# Substitutions in a nanobody designed against a DNA repair methyltransferase

The target is a bacterial methylated-DNA--protein-cysteine methyltransferase.

Target sequence: MTSSTLRVLTSPIGPIRIEVLDGRVRHVGIADGTEPATPTPAEHSGDAAVASVAVEQVQEYLDRRRTRFDLPLDLPGTPFQRSVWEVLQGIPYGETISYGELARRVGNPAAQRAVGGANRSNPIAIVVPCHRVIGADGGLGGYAFGVERKRWLLDLEQG

Starting nanobody, numbered sequentially along the chain: QVQLVESGGGSVQAGGSLRLSCAASGYTSSISAMGWFRQAPGKEREGVAALRWASIITYYADSVKGRFTVSLDNAKNTVYLQMNSLKPEDTALYYCAASLKWTKKLLEPEWYDYWGQGTQVTVSA

The two are predicted to dock like this:
């Protein structure tokens, strides 16, 4: 049974945890800064290579040297969730869309609350840019890792 | 609640300089952006300069680029507007404003939630 490969990188918004399994990034999250940075044991060379590329690309993004990610992703969810997460990947760096526009793009303009829920349940933060969805009035809404981190990511992309 | 207090206005001859201050208090951790706006008699309020509170990215109206500088002193929660090479058309009541919202339109007054009472800047020919 293959265990996942875990990497952690330091950032101004807390440690960023990157999980790779079966050659694909399956999770990216932002920790509160008290989590031990324990590397996982040696894994398949393919997973280690993907994890190394993922760390490099996230670091480049944090340094404003990268605006697009090129990583193999595993996005397990319902068909509806996956349709939302696919639309998210199309939102350009430095841009935002509203929750209403997200609902329209997934083909169900009435589903604003449902797309908001799917947006917050995004398993691969930063790389799948759920932070780029905000209220039409400028409200930040929810973010799995807190509104301050969402604001920080939005600001980063403006500089 | 955020409270804003401006100071530093006054009268100056063309070519002169002034520095405006805006002290922020209250729930300042909720601020997304701070802006300077101005309103001349008979004109609509217009954005002059703004900055993002946490990232210190700055924005300027074309009419003031190269002459005005906005900055933040985090220790004092105070935003400054350094105004150099002042012109008579810079004469206006200058307002400090704070936004709790996220927008790309930082020089548009409708995105700002809290406002100071304003400080007068008068530039004579």
């Amino acid at each position: 049974m293959t265990s996942s490969t875990l990497r952690v990188l330091t950032s101004p918004i807390g440690p960023i945890r990157i999980e790779v399994l079966d050659g694909r990034v399956r999770h990216v999250g932002i920790a509160d800064g008290t989590e031990p940075a324990t590397p996982t044991p040696a894994e398949h060379s393919g997973d280690a290579a993907v994890a190394s590329v993922a760390v490099e690309q996230v670091q480049e993004y944090l340094d404003r040297r990268r605006t697009r990610f090129d990583l193999p992703l595993d996005l397990p969810g319902t068909p509806f969730q996956r349709s939302v997460w696919e639309v998210l990947q199309g939102i350009p760096y430095g841009e935002t869309i509203s929750y209403g526009e997200l609902a329209r793009r997934v083909g169900n303009p009435a589903a604003q609350r449902a797309v908001g829920g799917a947006n917050r349940s995004n398993p691969i933060a930063i790389v799948v840019p759920c932070h780029r969805v905000i209220g039409a009035d400028g409200g930040l809404g929810g973010y799995a890792f807190g509104v301050e981190r969402k604001r920080w990511l939005l600001d980063l992309e403006q500089g | 609640q955020v409270q804003l207090v401006e100071s530093g206005g006054g009268s100056v001859q063309a070519g002169g300089s002034l520095r405006l201050s805006c002290a922020a208090s209250g729930y300042t951790s909720s601020i997304s952006a701070m802006g300077w706006f101005r309103q001349a008699p008979g004109k609509e309020r217009e954005g002059v300069a703004a900055l993002r509170w946490a990232s210190i990215i700055t924005y300027y109206a074309d009419s003031v680029k190269g002459r005005f500088t906005v900055s933040l002193d985090n220790a004092k929660n105070t935003v400054y507007l350094q105004m150099n090479s002042l012109k008579p058309e810079d004469t206006a009541l200058y307002y400090c404003a704070a936004s709790l919202k996220w927008t790309k339109k930082l020089l548009e007054p409708e995105w700002y939630d809290y406002w100071g009472q304003g400080t007068q800047v008068t530039v004579s020919a």

Every structure here is computer-generated, and every effect on binding is predicted from those models rather than measured.

## Candidate 1

With leucine in place of the binder's Trp102, affinity for the target will probably fall sharply. In the starting design, our first baseline, this CDR3 tryptophan rests against the target's Thr96, Leu140, Leu154 and Gln158. It also hydrogen-bonds to Asp155 and, backbone to backbone, to Gly138. The leucine variant has no reliable pose, plausibly because a smaller side chain with no hydrogen-bond donor cannot replace the indole ring.

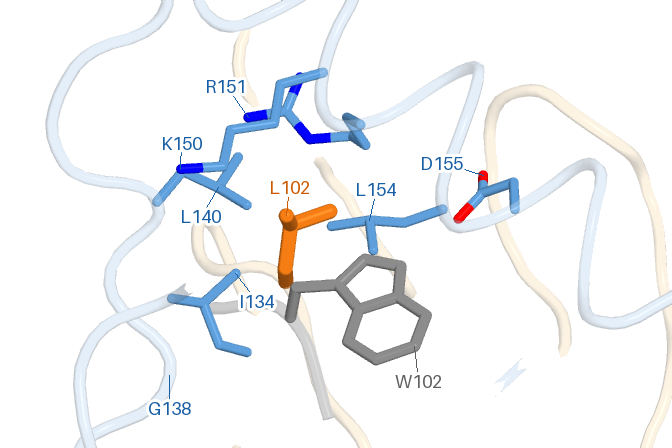
Leucine in place of Trp102, overlaid on the baseline pose near target Leu140, Leu154 and Asp155, with the old side chain gray, the new one orange and target residues blue. Each close-up shows one of several predicted models, with close polar atoms joined by dashes; only those that persist from model to model count as bonds in the text.

## Candidate 2

The binder bearing phenylalanine in place of Tyr59 is predicted to engage the target less tightly than the baseline does. This CDR2 tyrosine only grazes the target's Gln158, and phenylalanine makes no lasting contact. The hydroxyl seems to matter, though so faint a contact does not explain why.

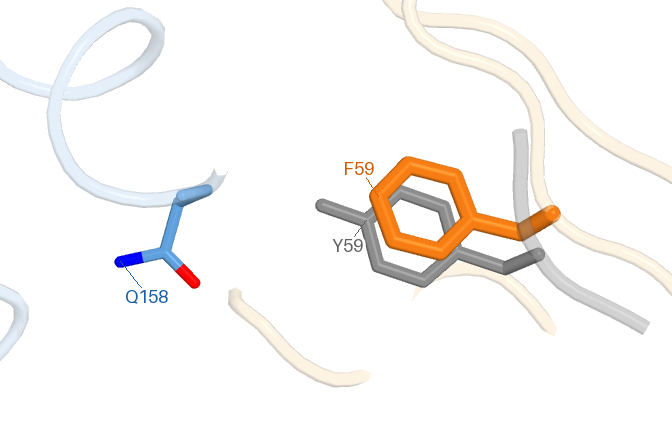
Phenylalanine in place of Tyr59, beside target Gln158.

## Candidate 3

The form with phenylalanine in place of Ser30, histidine in place of Lys101 and glutamate in place of Trp102 is expected to grip far less tightly. In the baseline, Ser30 in CDR1 brushes the target's Arg151, and Lys101 in CDR3 leans on Gly138. The variant cannot be placed with confidence. Putting a charge where tryptophan meets two target leucines is a likely problem, but the three effects cannot be separated.

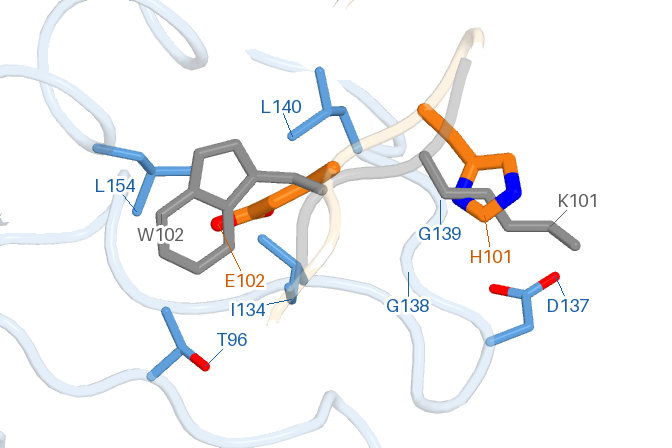
Glutamate in place of Trp102 and histidine in place of Lys101, overlaid on the baseline pose near target Gly138, Leu140 and Leu154.

## Candidate 4

Given aspartate in place of Ser29, predicted binding stays about level. The CDR1 serine skims the target's Arg151, while aspartate skims both Arg151 and Glu148. No salt bridge appears, which suggests the position is too peripheral for the charge to count. The baseline keeps serine.

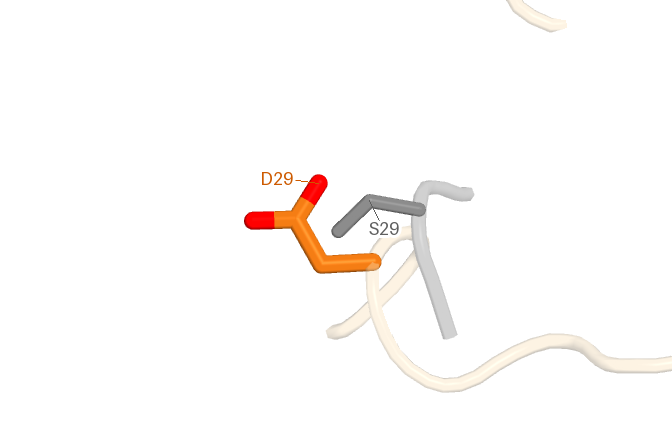
Aspartate in place of Ser29, with no target residue near enough to draw.

## Candidate 5

If the binder takes glycine in place of Arg52, its complex should form much less readily, according to the model. This CDR2 arginine lies against Asp155 on a target helix and forms a salt bridge with it. Glycine offers neither the charge nor the reach, and no dependable pose emerges.

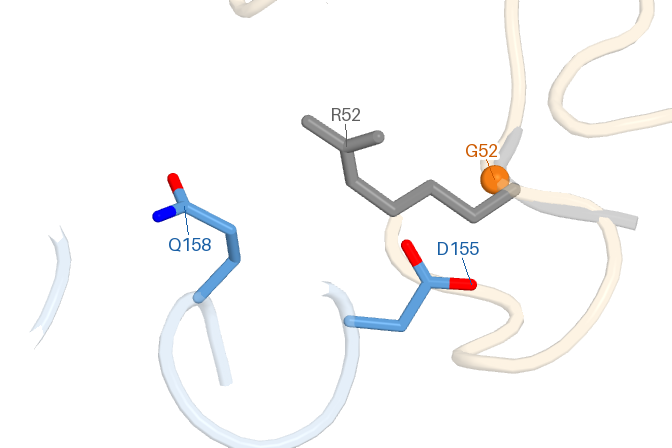
Glycine in place of Arg52, near target Asp155 and Gln158.

## Candidate 6

Valine in place of Ser29, leucine in place of Ile57 and arginine in place of Lys101 together make a stronger predicted binder. Val29 only brushes the target's Glu148 and Arg151, and Leu57 in CDR2 covers Gln158 and Gly159 as isoleucine did. Arg101 keeps the contact with Gly138 and adds a hydrogen bond to the backbone of Asp137, while the binder's Trp111 also reaches Gly138.

Arginine's guanidinium group is well suited to bonding with an exposed loop backbone, but no single substitution can claim the gain. All three enter the baseline.

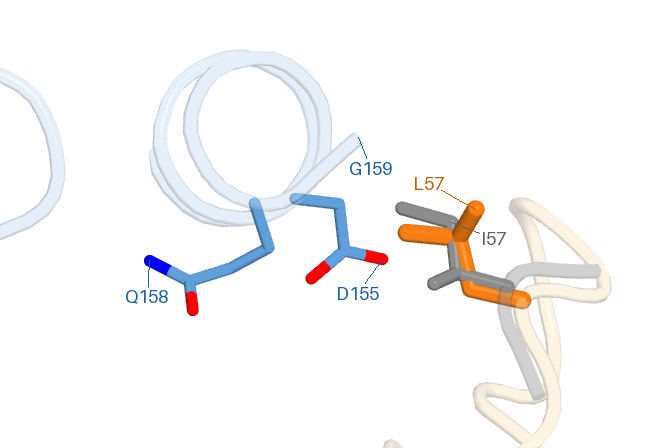
Leucine in place of Ile57, near target Asp155, Gln158 and Gly159.

## Candidate 7

With glycine in place of Ser32, affinity will probably increase. The CDR1 serine hydrogen-bonds to the target's Arg151, which glycine hardly touches. However, the backbones of the binder's Leu100 and Arg101 now both hydrogen-bond to Arg151, although Trp111 loses its contact with Gly138. Removing the side chain may give Arg151 room to settle against CDR3. Gly32 joins the baseline.

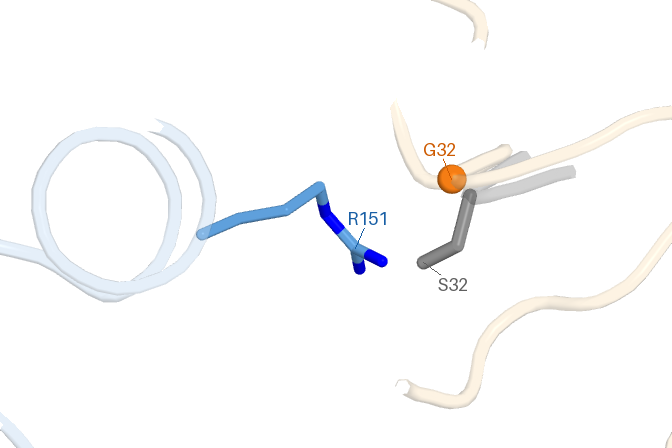
Glycine in place of Ser32, beside target Arg151.

## Candidate 8

The binder bearing serine in place of Arg101 is predicted to engage far less tightly than the baseline does. Serine preserves the contact with the target's Gly138 and the backbone bond to Arg151, but loses the hydrogen bond to Asp137, presumably because it is too short. Over in CDR2, the binder's Ser55 also lets go of Asp155, so the disturbance appears to spread.

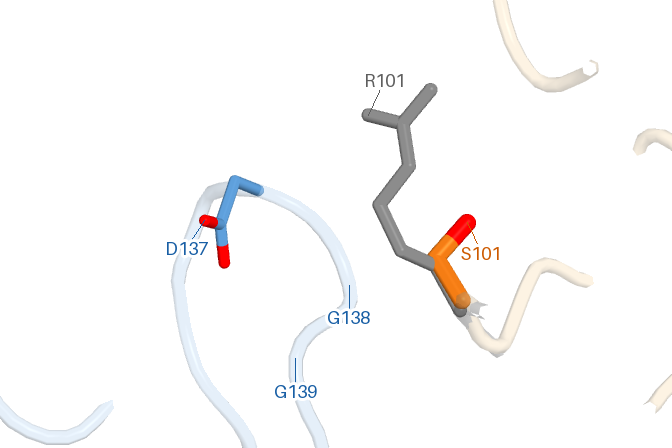
Serine in place of Arg101, beside target Asp137, Gly138 and Gly139.

## Candidate 9

The form with serine in place of Gly32, asparagine in place of Ser55 and proline in place of Trp111 has a much weaker predicted grip. Asn55 still lies against the target's Asp155, hydrogen-bonding to its backbone. Pro111 gives up the tryptophan's contact with Asp137. Ser32 only grazes Arg151, and both CDR3 backbone bonds to that arginine vanish. This fits the idea that position 32 needs to stay clear, though any of the three changes may contribute.

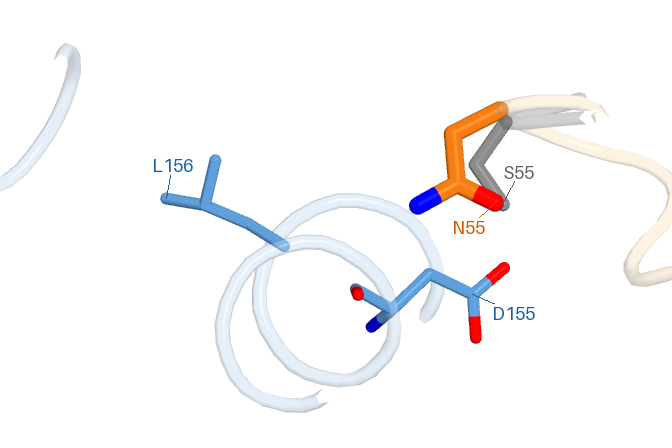
Asparagine in place of Ser55, near target Asp155 and Leu156.

## Candidate 10

Given proline in place of Ser30, glutamate in place of Gly32 and glycine in place of Ser55, predicted binding drops steeply. The first two sit by the target's Arg151 in the baseline, and the third removes a side chain that meets Asp155. Glutamate might seem a natural partner for Arg151, but it could also crowd the site. Without a trustworthy pose, the cause stays open.

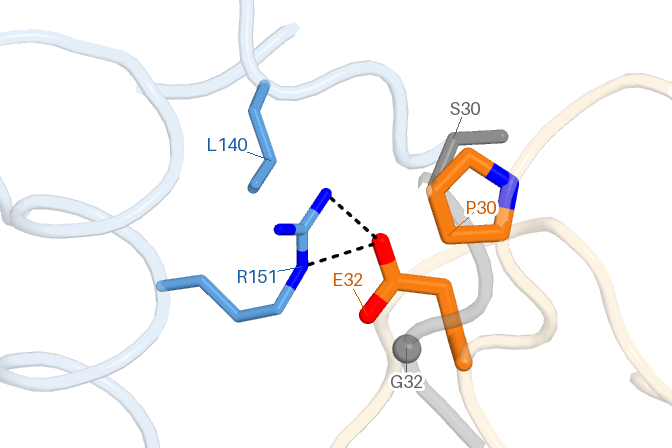
Glutamate in place of Gly32 and proline in place of Ser30, near target Leu140 and Arg151.

## Candidate 11

If the binder takes serine in place of Arg52, the complex is expected to form much less readily. Serine hydrogen-bonds to the target's Asp155, but the salt bridge is gone and other contacts shift. The binder's Leu57 moves from Gln158 and Gly159 to Asp155, Trp102 leaves Thr96, and Ile31 picks up Glu148 and Arg151. These new contacts apparently cannot make up for a long, positively charged side chain.

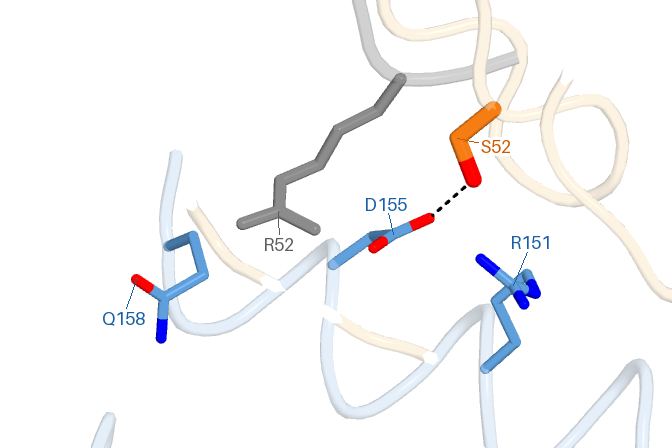
Serine in place of Arg52, near target Arg151, Asp155 and Gln158.

## Candidate 12

Tyrosine in place of Arg52 leaves a far weaker predicted binder, with no convincing pose. Tyrosine is large and can donate a hydrogen bond, but it cannot form a salt bridge with the target's Asp155. Alongside glycine and serine, it suggests that bulk or polarity alone is not enough here.

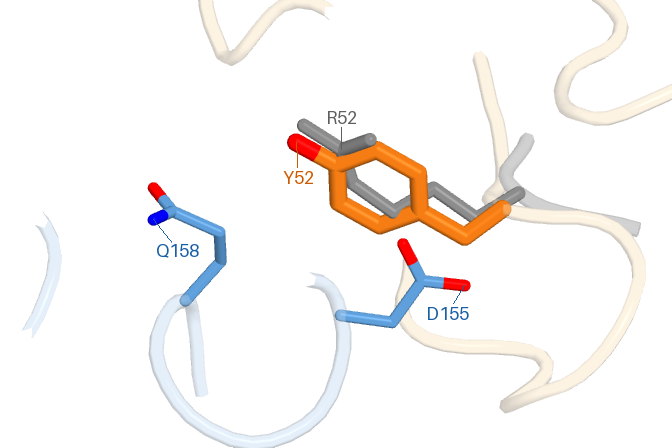
Tyrosine in place of Arg52, near target Asp155 and Gln158.

## Candidate 13

With aspartate in place of Ser30, isoleucine in place of Arg52 and glutamine in place of Arg101, affinity will probably plunge. The model finds no settled pose. The arginines that meet the target's Asp155 and Asp137 are both gone, and an acid sits at the edge near Arg151. Each arginine has already been costly to replace alone, so this says little about Asp30.

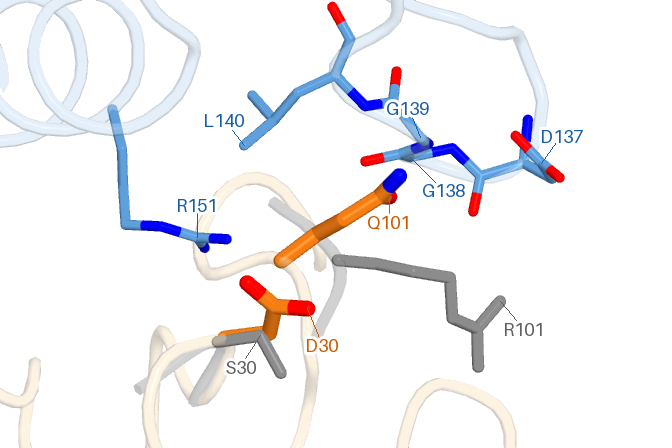
Glutamine in place of Arg101 and aspartate in place of Ser30, overlaid on the baseline pose near target Asp137, Gly138 and Arg151.

## Candidate 14

The binder bearing leucine in place of Gly32 is predicted to engage less tightly than the baseline does. Leucine nestles against the target's Leu140 and Arg151, and the binder's Trp102 gains contact with Leu140 too. Yet both CDR3 backbone bonds to Arg151 disappear, as does the bond from Arg101 to Asp137. Filling this space seems to cost more in hydrogen bonds than it returns in packing.

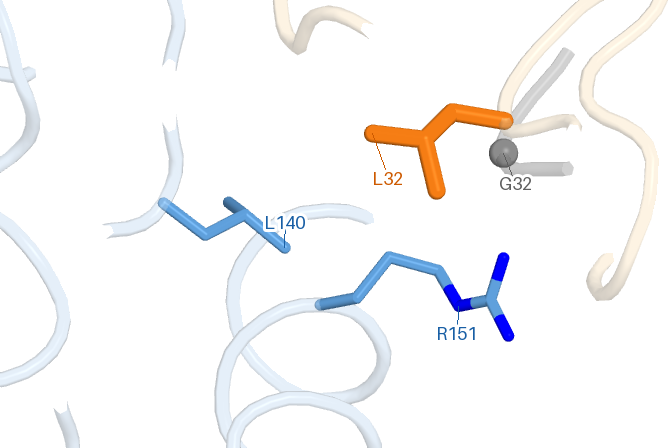
Leucine in place of Gly32, against target Leu140 and Arg151.

## Candidate 15

The form with arginine in place of Gly32, asparagine in place of Ser55 and serine in place of Tyr59 is computed to grip far less tightly. It has no reliable pose. Arg32 would bring bulk and like charge next to the target's Arg151, while the other changes alter the residues facing Asp155 and Gln158. Their individual costs are unknown.

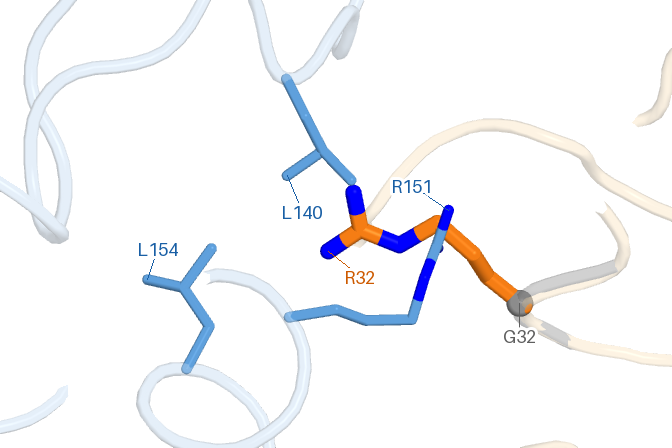
Arginine in place of Gly32, overlaid on the baseline pose near target Leu140, Arg151 and Leu154.

## Candidate 16

Given threonine in place of both Gly32 and Ser55, and tyrosine in place of Trp102, predicted binding falls heavily. In the baseline, Trp102 contacts the target's Thr96, Ile134, Leu154 and Gln158 and hydrogen-bonds to Gly138 and Asp155. Tyrosine's smaller ring may not span that site, but the threonines by Arg151 and Asp155 could also contribute. The pose is too uncertain to tell.

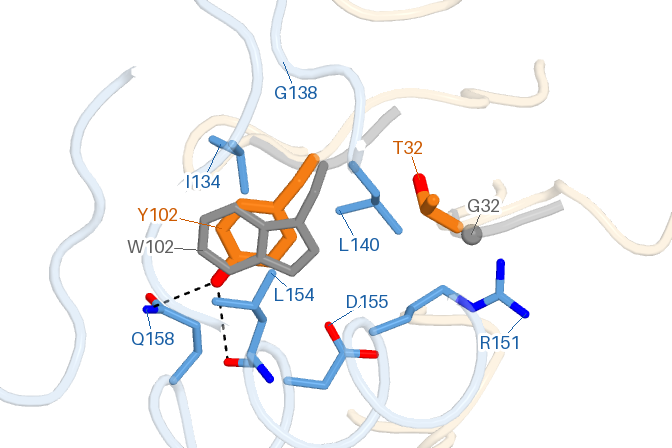
Tyrosine in place of Trp102 and threonine in place of Gly32, near target Ile134, Arg151, Leu154 and Asp155.

## Candidate 17

If the binder takes threonine in place of Trp111, the complex is predicted to form less readily. This CDR3 tryptophan lies against the target's Asp137, whereas threonine keeps no consistent contact. A broad side chain probably helps by reaching that loop.

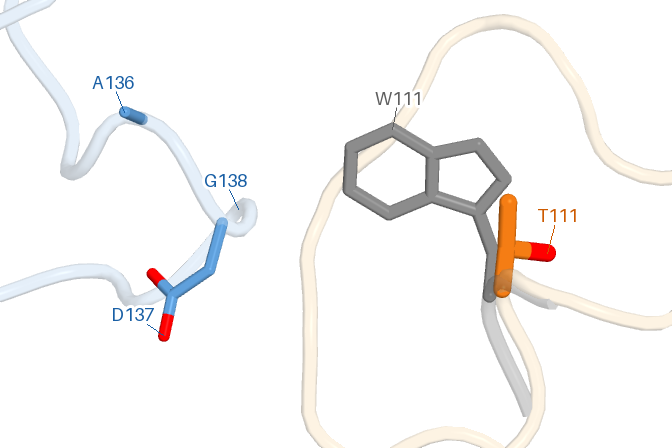
Threonine in place of Trp111, near target Ala136, Asp137 and Gly138.

## Candidate 18

Isoleucine in place of Ser55 makes a stronger predicted binder. The serine's hydrogen bond to the target's Asp155 is lost, but isoleucine packs against Trp152, Asp155 and Leu156, and the binder's Arg52 gains contact with Gln158. Covering this largely hydrophobic patch of helix likely outweighs one hydrogen bond, especially as Asp155 retains other partners. Ile55 enters the baseline.

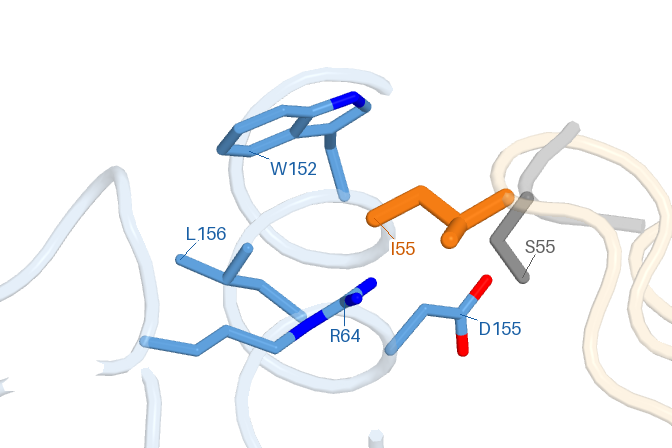
Isoleucine in place of Ser55, near target Arg64, Trp152, Asp155 and Leu156.

## What the target wants

Candidate 18 is the best design overall, carrying Val29, Gly32, Ile55, Leu57 and Arg101. Its interface is modelled with confidence, and it is predicted to bind far better than the starting nanobody.

Final sequence: QVQLVESGGGSVQAGGSLRLSCAASGYTVSIGAMGWFRQAPGKEREGVAALRWAIILTYYADSVKGRFTVSLDNAKNTVYLQMNSLKPEDTALYYCAASLRWTKKLLEPEWYDYWGQGTQVTVSA

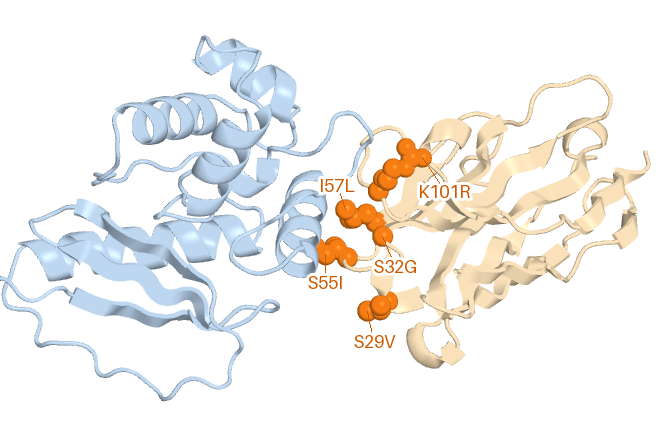
The final complex, with the target pale blue, the binder pale orange and side chains that differ from the start as orange spheres.

The predictions favor a binder anchored around the target's Asp155. Arg52 supplies the salt bridge, and Trp102 adds a hydrogen bond while its broad ring covers Thr96, Ile134, Leu140, Leu154 and Gln158. Hydrophobic side chains suit the flanks, with Ile55 on Trp152 and Leu156, and Leu57 on Gln158 and Gly159.

The target's loop at Asp137 and Gly138 favors a long hydrogen-bond donor at binder position 101 and a large ring at 111. Glycine is preferred at 32, probably because it lets the CDR3 backbone meet Arg151. Tyrosine is worth keeping at 59, while position 29 appears tolerant.

The predictions argue against neutral replacements for Arg52, shortening Arg101, shrinking either interface tryptophan, and filling position 32, even with a side chain that makes contacts of its own.